The target was a YciI family protein from Brucellaceae: MIAFRFAVSDPRRTRARAQLHDAHKKHIADAPFEVLMSGPAFQEGSDATTAALLIANVATLAELDSFNLTDPYVKSGVYIKTWILEWKNSEILRII

The starting binder was an antibody Fv: VH: EVQLVESGGGLIQPGGSLRLSCAASGFTFDDYDMSWVRQAPGKGLEWVSVIYIDGGTHYADSVKGRFTISRDNSKNTLYLQMSSLRAEDTAVYYCARYFKIGLDYWGQGTMVTVSS VL: DIQMTQSPFTLSASVGDRVTITCRASQSIFMLLNWYQQKPGKAPKLLIYAADDLHSGVPSRFSGSESGTDFTLTISSLQPEDFATYYCQQFSSHKGTFGQGTKVEIK

The predicted pose of the binder on its target:
Amino acid sequence: MIAFRFAVSDPRRTRARAQLHDAHKKHIADAPFEVLMSGPAFQEGSDATTAALLIANVATLAELDSFNLTDPYVKSGVYIKTWILEWKNSEILRII
Amino acid sequence: EVQLVESGGGLIQPGGSLRLSCAASGFTFDDYDMSWVRQAPGKGLEWVSVIYIDGGTHYADSVKGRFTISRDNSKNTLYLQMSSLRAEDTAVYYCARYFKIGLDYWGQGTMVTVSS
Amino acid sequence: DIQMTQSPFTLSASVGDRVTITCRASQSIFMLLNWYQQKPGKAPKLLIYAADDLHSGVPSRFSGSESGTDFTLTISSLQPEDFATYYCQQFSSHKGTFGQGTKVEIK
């Protein structure tokens, strides 16, 4: 199934975010499932990172939840709130 | 038991300086971000300043350049150095501790009155 | 700067009523919003952090929700100890801006 983790960053933890960046990247690279996309999200009109989205192909939502709970950014509080949801494509796009 | 006790408030003339202290006990002070929040008599809450565990500081525009937040982790104490005080700075000043992004423990406040 | 517009300023209610208080942010703050209760002569008390996370020891009749830039504090059945002033606070920009407050009074 396709699922995503949406994370909101603590604006107070800029230094912790930088210090843990390599550990966070390694955690994503070592995921026990296929990570399809991962990247930052921004507020309108801001270059500052305020959120992040990870999209993955997982067997169960529990698999992504276990991965999230051990993410260095979650453990350290760089991410203060996370959501894990299954995503289902309800629209078929046609290229002519 | 978490306790925060503010001190150093009082009556001061406009243009004067005052230093507030907040003595912390019952928790590992070094591990927590801290804020000052004030409340003018009969008015709402106004955020004043924050100091992060990494030493980063931020200020409300109304106090920037006049107030300095600091901490002494060896004394478990938070400070607010106030200078160029104005009548609009008259308020109860609360010391507060962060839990995640929320302020979970507050002192009882210290009154600062700026009047001629 | 992010402004928080809290409504209503005053609300009259009876014990057992469902009470709803709203804060609107001037721009997107995601879930970076807290709710506080303050009684006269006392320091504020944290109720809810990150829009909908109930702080430890807070009764389950308190809940938070969001829709876009609108944030809602709900008291499902008002109790005598809930007559107080309620504040929202955002913390998305390092500056922890408070709403103006909502006083909940006995009807």

Numbering runs sequentially along each chain. HC and LC mark the binder's heavy and light chains, and unprefixed residues belong to the target. All structures and binding outcomes came from prediction, and none was measured.

The site included a basic stretch, with Arg12 and Arg13 in a loop and Arg15 in a helix, which mostly faced the heavy chain. The light chain lay mainly against strand residues, including Val8, Ile80, Lys81 and Trp83. The starting design served as the first reference.

The first variant changed HC aspartate 33 to threonine and LC isoleucine 29 to phenylalanine. The aspartate had formed salt bridges with Arg12 and Arg13, while the isoleucine had only grazed Gln43. With these edits, the binder was predicted to bind more loosely. No reliable pose emerged. Losing an acid beside two arginines was a plausible cause, though neither edit was tested alone.

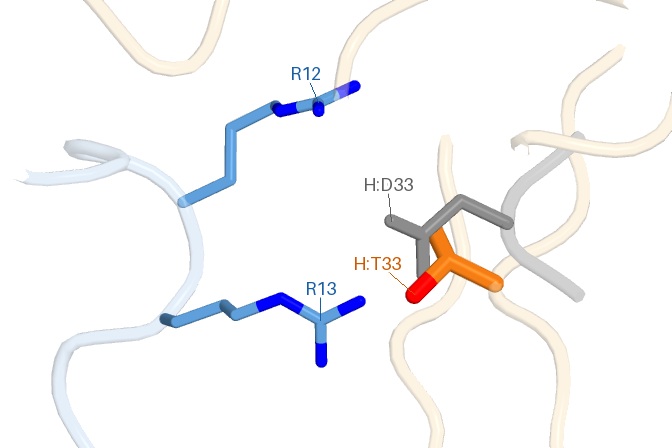
HC aspartate 33 to threonine is shown near Arg12 and Arg13, with the old side chain gray, the new one orange and target residues blue. Only one of the repeated predictions is pictured each time, with dashes for its possible hydrogen bonds; the discussion ignores those that don't recur across predictions.

The next changed HC isoleucine 101 to asparagine and LC phenylalanine 91 to glycine. The old residues had rested against Ile80 and Arg12, respectively. According to the prediction, this variant bound better, and it became the reference. HC Asn101 kept the Ile80 contact, hydrogen-bonded to Asp10 and made a backbone hydrogen bond with Arg12. LC Gly91 hardly reached the target, and Arg12 traded its salt bridge to HC Asp33 for a hydrogen bond to HC Tyr98. New polar partners and extra room around Arg12 may both have helped.

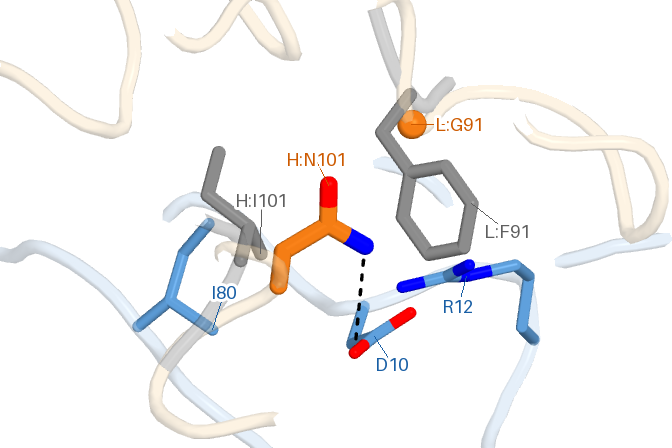
HC isoleucine 101 to asparagine and LC phenylalanine 91 to glycine are shown with Asp10, Arg12 and Ile80.

HC lysine 100 to serine was paired with LC aspartate 53 to glutamate. The lysine had lain against Ile80, and the aspartate had formed a salt bridge with Lys81. For predicted binding, the pair was strongly detrimental. The complex could not be modelled confidently. Since glutamate preserved the charge, suspicion fell on losing lysine's long aliphatic stem, although the longer acid might also have fitted poorly.

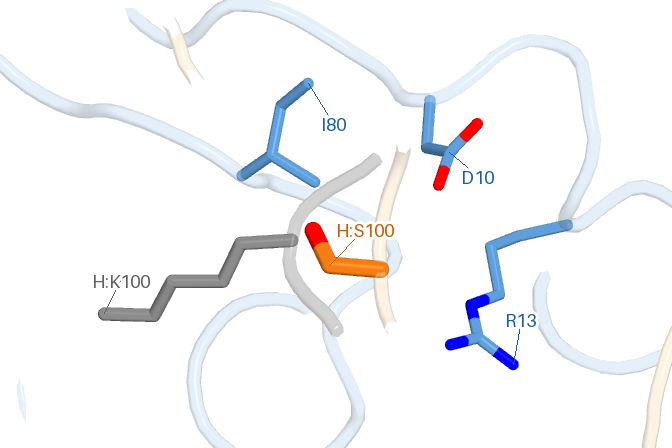
HC lysine 100 to serine is shown with Asp10, Arg13 and Ile80.

HC glycine 56 to arginine added a side chain where there had been no lasting target contact. Versus the reference, it was predicted to bind worse. The arginine hydrogen-bonded to Thr14, but HC Asp54 lost its packing and salt bridge with Arg15, and HC Asn101 lost its backbone bond with Arg12. Those losses may have outweighed the gains.

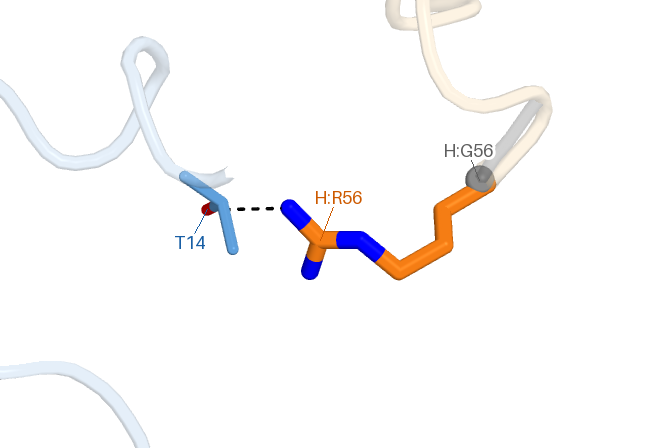
HC glycine 56 to arginine is shown near Thr14, with the old binder laid onto the new pose.

LC alanine 50 to glutamate replaced a residue that had just brushed Ile80 and Lys81. Built from the reference, this variant was by far the weaker predicted binder. It gave no dependable pose. Despite the nearby lysine, there may have been too little room for another acid beside LC Asp52 and LC Asp53.

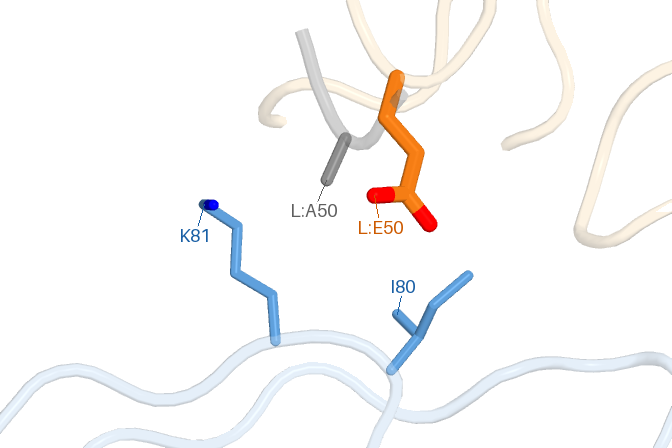
LC alanine 50 to glutamate is shown with Ile80 and Lys81.

HC tyrosine 98 to tryptophan altered a residue that had both packed against Arg12 and hydrogen-bonded to it. On this binder, the edit made predicted binding much looser. The pose was unresolved, but the larger ring, lacking tyrosine's hydroxyl, probably could not hold Arg12 in the same way.

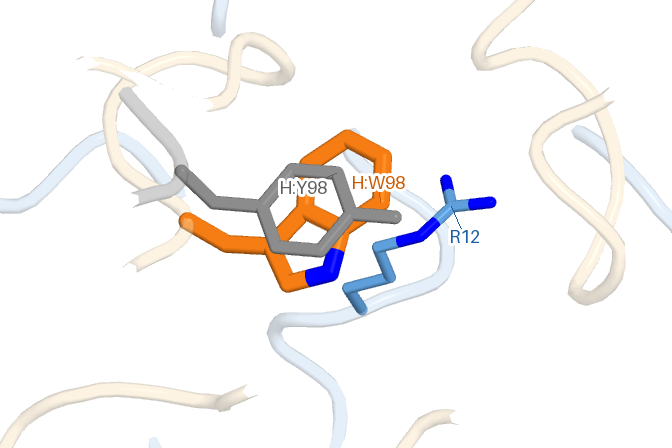
HC tyrosine 98 to tryptophan is shown beside Arg12.

HC tyrosine 52 to threonine came with LC serine 93 to tyrosine. The old tyrosine had leaned on Arg12, which the serine had only skimmed. The prediction had this variant binding worse than the reference. The pose shifted: LC Tyr93 reached Ala48, HC Thr52 made no stable contact, and HC Asp33 lost its salt bridge to Arg13. Removing an aromatic neighbor of Arg12 may have let the binder slip.

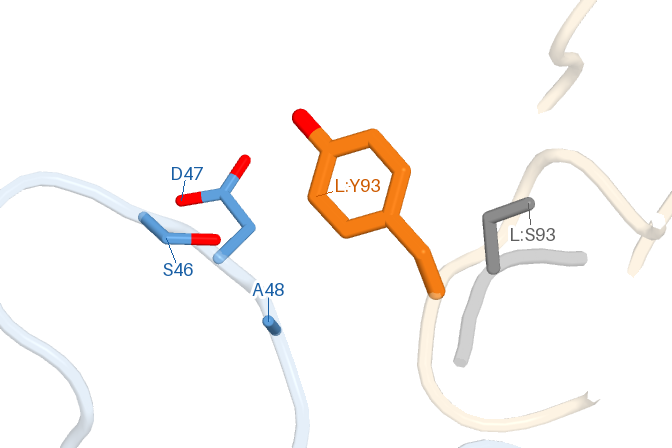
LC serine 93 to tyrosine is shown with Ser46, Asp47 and Ala48.

LC leucine 32 to glutamine changed a side chain that had sat against Pro11. For modelled binding, the edit was detrimental. Glutamine kept that contact and hydrogen-bonded to the Ser9 backbone. However, HC Asn101 lost its bond to Asp10 and exchanged its backbone bond with Arg12 for a different hydrogen bond, suggesting that the gain had disturbed a neighboring network.

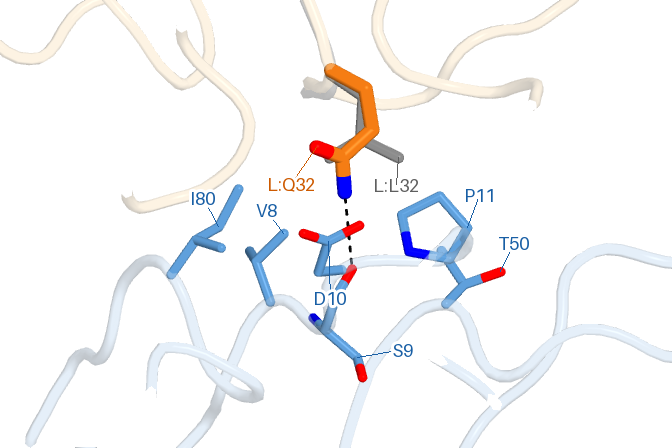
LC leucine 32 to glutamine is shown with Val8, Ser9, Asp10, Pro11, Thr50 and Ile80.

HC tyrosine 52 to aspartate was combined with HC asparagine 101 to arginine. Both old residues had touched Arg12, and the asparagine had also engaged Asp10 and Ile80. Against the reference, the pair was expected to bind far worse. No trustworthy pose was found. Lost aromatic packing and a bulky positive group near Arg12 were both possible causes.

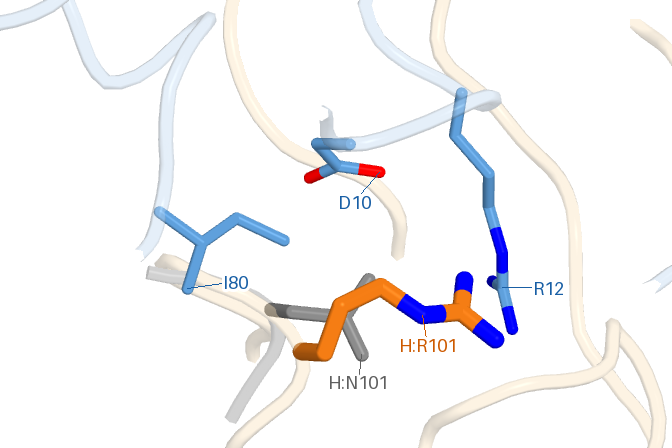
HC asparagine 101 to arginine is shown with Asp10, Arg12 and Ile80.

HC tyrosine 52 to serine and HC tyrosine 98 to arginine replaced two rings that had packed against Arg12. The resulting variant was computed to be much the weaker binder. It could not be placed with confidence. Arg12 had presumably lost its aromatic surroundings and acquired a like-charged neighbor.

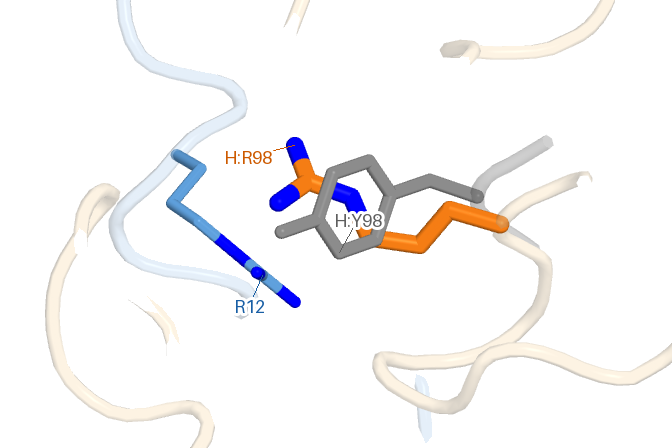
HC tyrosine 98 to arginine is shown beside Arg12.

HC lysine 100 to methionine accompanied LC phenylalanine 30 to isoleucine. The lysine had touched Ile80, and the phenylalanine had covered Phe6, Val8 and Thr50. So edited, the binder was predicted to hold the target more loosely. Methionine retained Ile80, while isoleucine met Phe6 and Gln43 but missed Val8 and Thr50. Heavy-chain salt bridges to Arg13 and Arg15 also disappeared. Poorer coverage of the strands may have contributed, though the edits were not separated.

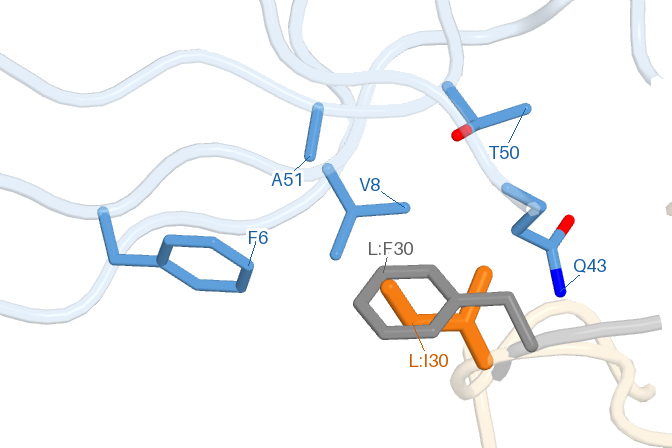
LC phenylalanine 30 to isoleucine is shown with Phe6, Val8, Gln43, Thr50 and Ala51.

LC leucine 32 to tyrosine returned to the position against Pro11. According to the prediction, this variant bound better, and it became the reference. Tyrosine packed against Val8, Pro11 and Ile80 and hydrogen-bonded to the Ser9 backbone. Glutamine had made that bond too, so the advantage probably lay in the ring's broader packing and in leaving the HC Asn101 bonds intact.

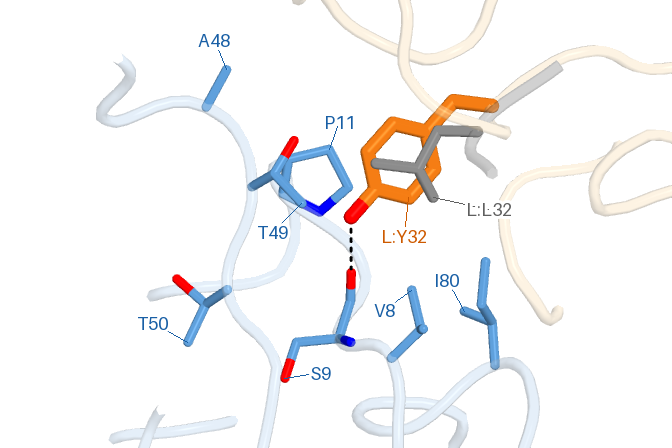
LC leucine 32 to tyrosine is shown among residues including Val8, Ser9, Pro11 and Ile80.

HC isoleucine 53 to asparagine was tried with HC glycine 56 to arginine. The isoleucine had rested on Ala16, while the glycine had no regular partner. For predicted binding, the pair was beneficial, and both edits entered the reference. HC Asn53 touched the target only lightly. HC Arg56 hydrogen-bonded to the Arg12 backbone and lay along Arg15 despite their like charges. Since the same arginine edit had hurt earlier, its effect seemed to depend on context, perhaps HC Asn53 or LC Tyr32.

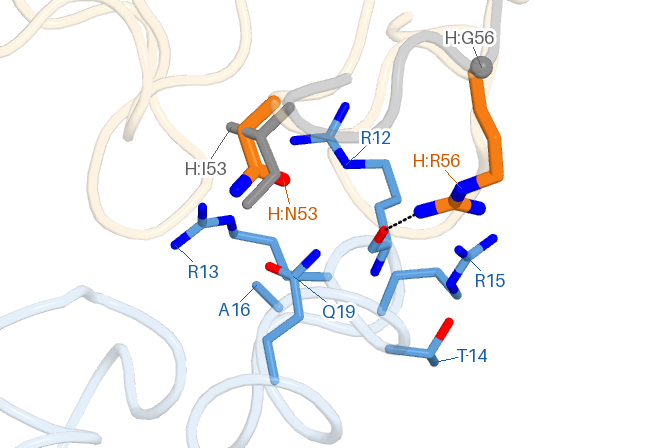
HC isoleucine 53 to asparagine and HC glycine 56 to arginine are shown with Arg12 through Ala16 and Gln19.

HC asparagine 101 to isoleucine and LC tyrosine 32 to leucine restored two starting residues. The asparagine had bonded with Asp10 and Arg12, the tyrosine with Ser9, and both had touched Ile80. Versus the reference, this variant was predicted to bind far worse. It yielded no convincing pose, plausibly because neither aliphatic side chain could supply hydrogen bonds to this stretch.

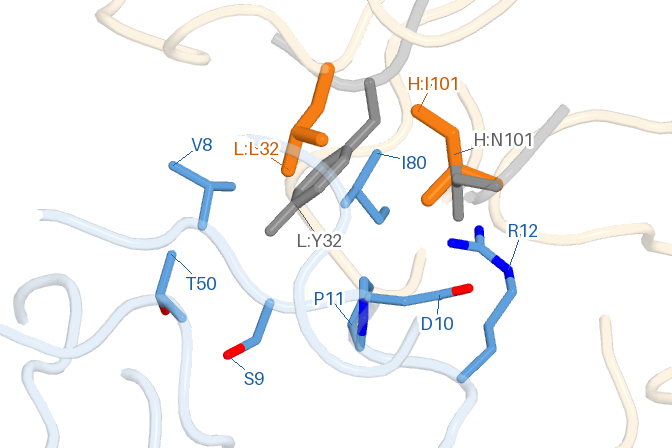
LC tyrosine 32 to leucine and HC asparagine 101 to isoleucine are shown with Val8 through Arg12, Thr50 and Ile80.

LC aspartate 53 to phenylalanine was joined by LC serine 93 to glycine. The aspartate had paired with Lys81, and the serine had grazed Arg12. Built from the reference, the variant was the weaker predicted binder. Phenylalanine still packed against Lys81 but could not form the salt bridge, and glycine remained peripheral. The lost charge pair seemed the likelier cause.

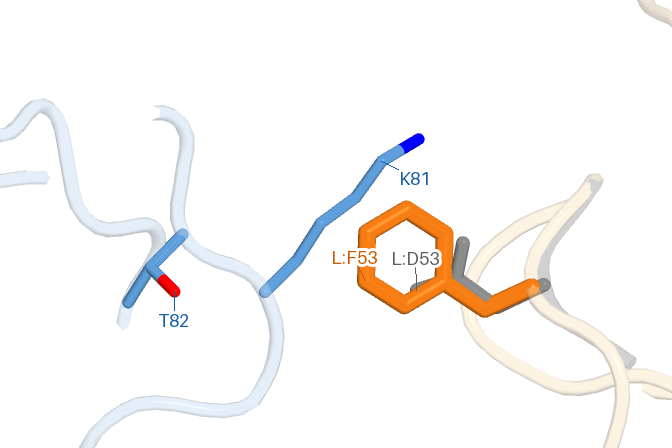
LC aspartate 53 to phenylalanine is shown with Lys81 and Thr82.

LC glycine 91 to arginine came with LC serine 92 to glycine. Both old residues had brushed Pro11, and the glycine also Arg12. With these edits, modelled binding was much looser. Both new residues made backbone hydrogen bonds with Arg12, but LC Arg91 put a positive charge beside it, and HC Tyr98 lost its hold on it. Repulsion and crowding may have been responsible.

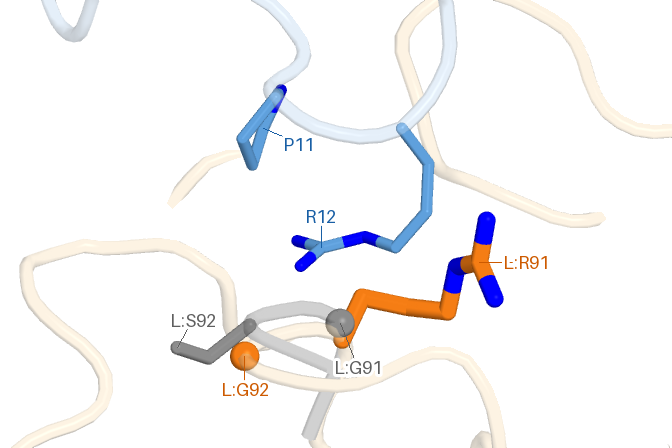
LC glycine 91 to arginine and LC serine 92 to glycine are shown with Pro11 and Arg12.

HC tyrosine 52 to alanine was paired with LC glycine 91 to leucine. The tyrosine had packed against Arg12, which the glycine had scarcely reached. The prediction had this variant binding far worse than the reference. Alanine made no lasting contact, leucine only grazed Arg12, and HC Asp33 lost its salt bridge to Arg13. A new bridge from HC Asp31 to Arg15 apparently did not compensate.

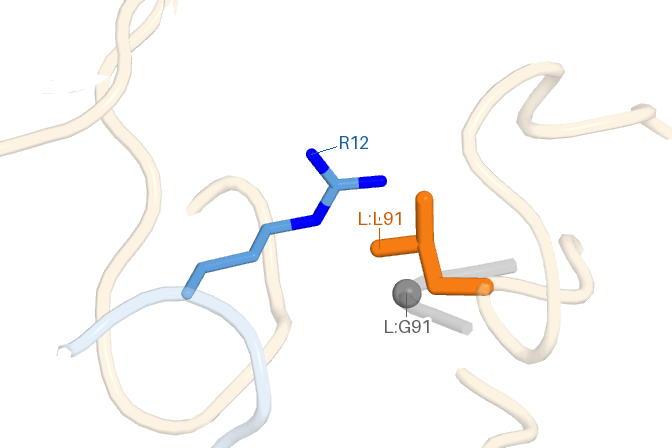
LC glycine 91 to leucine is shown beside Arg12.

The best design carried HC Asn53, HC Arg56, HC Asn101, LC Tyr32 and LC Gly91. It was predicted to bind far better than the start, with moderate confidence in the modelled interface.

Its sequence was: VH: EVQLVESGGGLIQPGGSLRLSCAASGFTFDDYDMSWVRQAPGKGLEWVSVIYNDGRTHYADSVKGRFTISRDNSKNTLYLQMSSLRAEDTAVYYCARYFKNGLDYWGQGTMVTVSS VL: DIQMTQSPFTLSASVGDRVTITCRASQSIFMYLNWYQQKPGKAPKLLIYAADDLHSGVPSRFSGSESGTDFTLTISSLQPEDFATYYCQQGSSHKGTFGQGTKVEIK

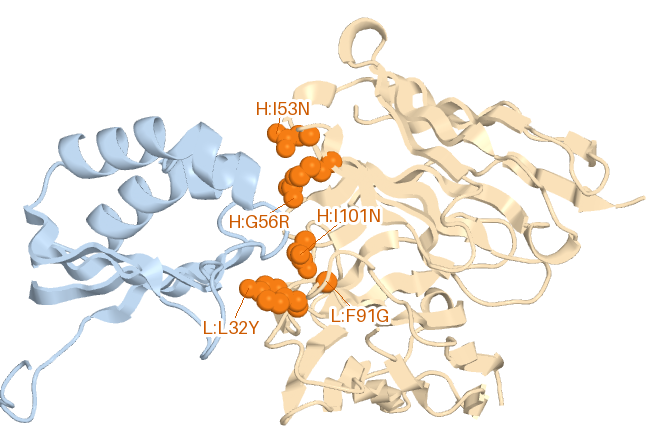
The whole final complex is shown with the target pale blue, the binder pale orange and side chains that differ from the start as orange spheres.

The predictions favored surrounding Arg12 with tyrosines at HC 52 and HC 98, a compact hydrogen-bonding side chain at HC 101 that also reached Asp10, and glycine at LC 91. They favored aromatic rings at LC 30 and LC 32 over the Val8 surface, a long side chain at HC 100 against Ile80, and acids at HC 33 and LC 53 facing Arg13 and Lys81. HC Arg56 was favored only alongside HC Asn53 and LC Tyr32. Single edits supported LC Tyr32, HC Tyr98 and LC Ala50, while the other preferences rested on paired edits and were less certain. The predictions argued against removing or enlarging the rings around Arg12, placing arginine at HC 98, HC 101 or LC 91, putting glutamate at LC 50, and adding a hydrogen bond at the expense of existing ones.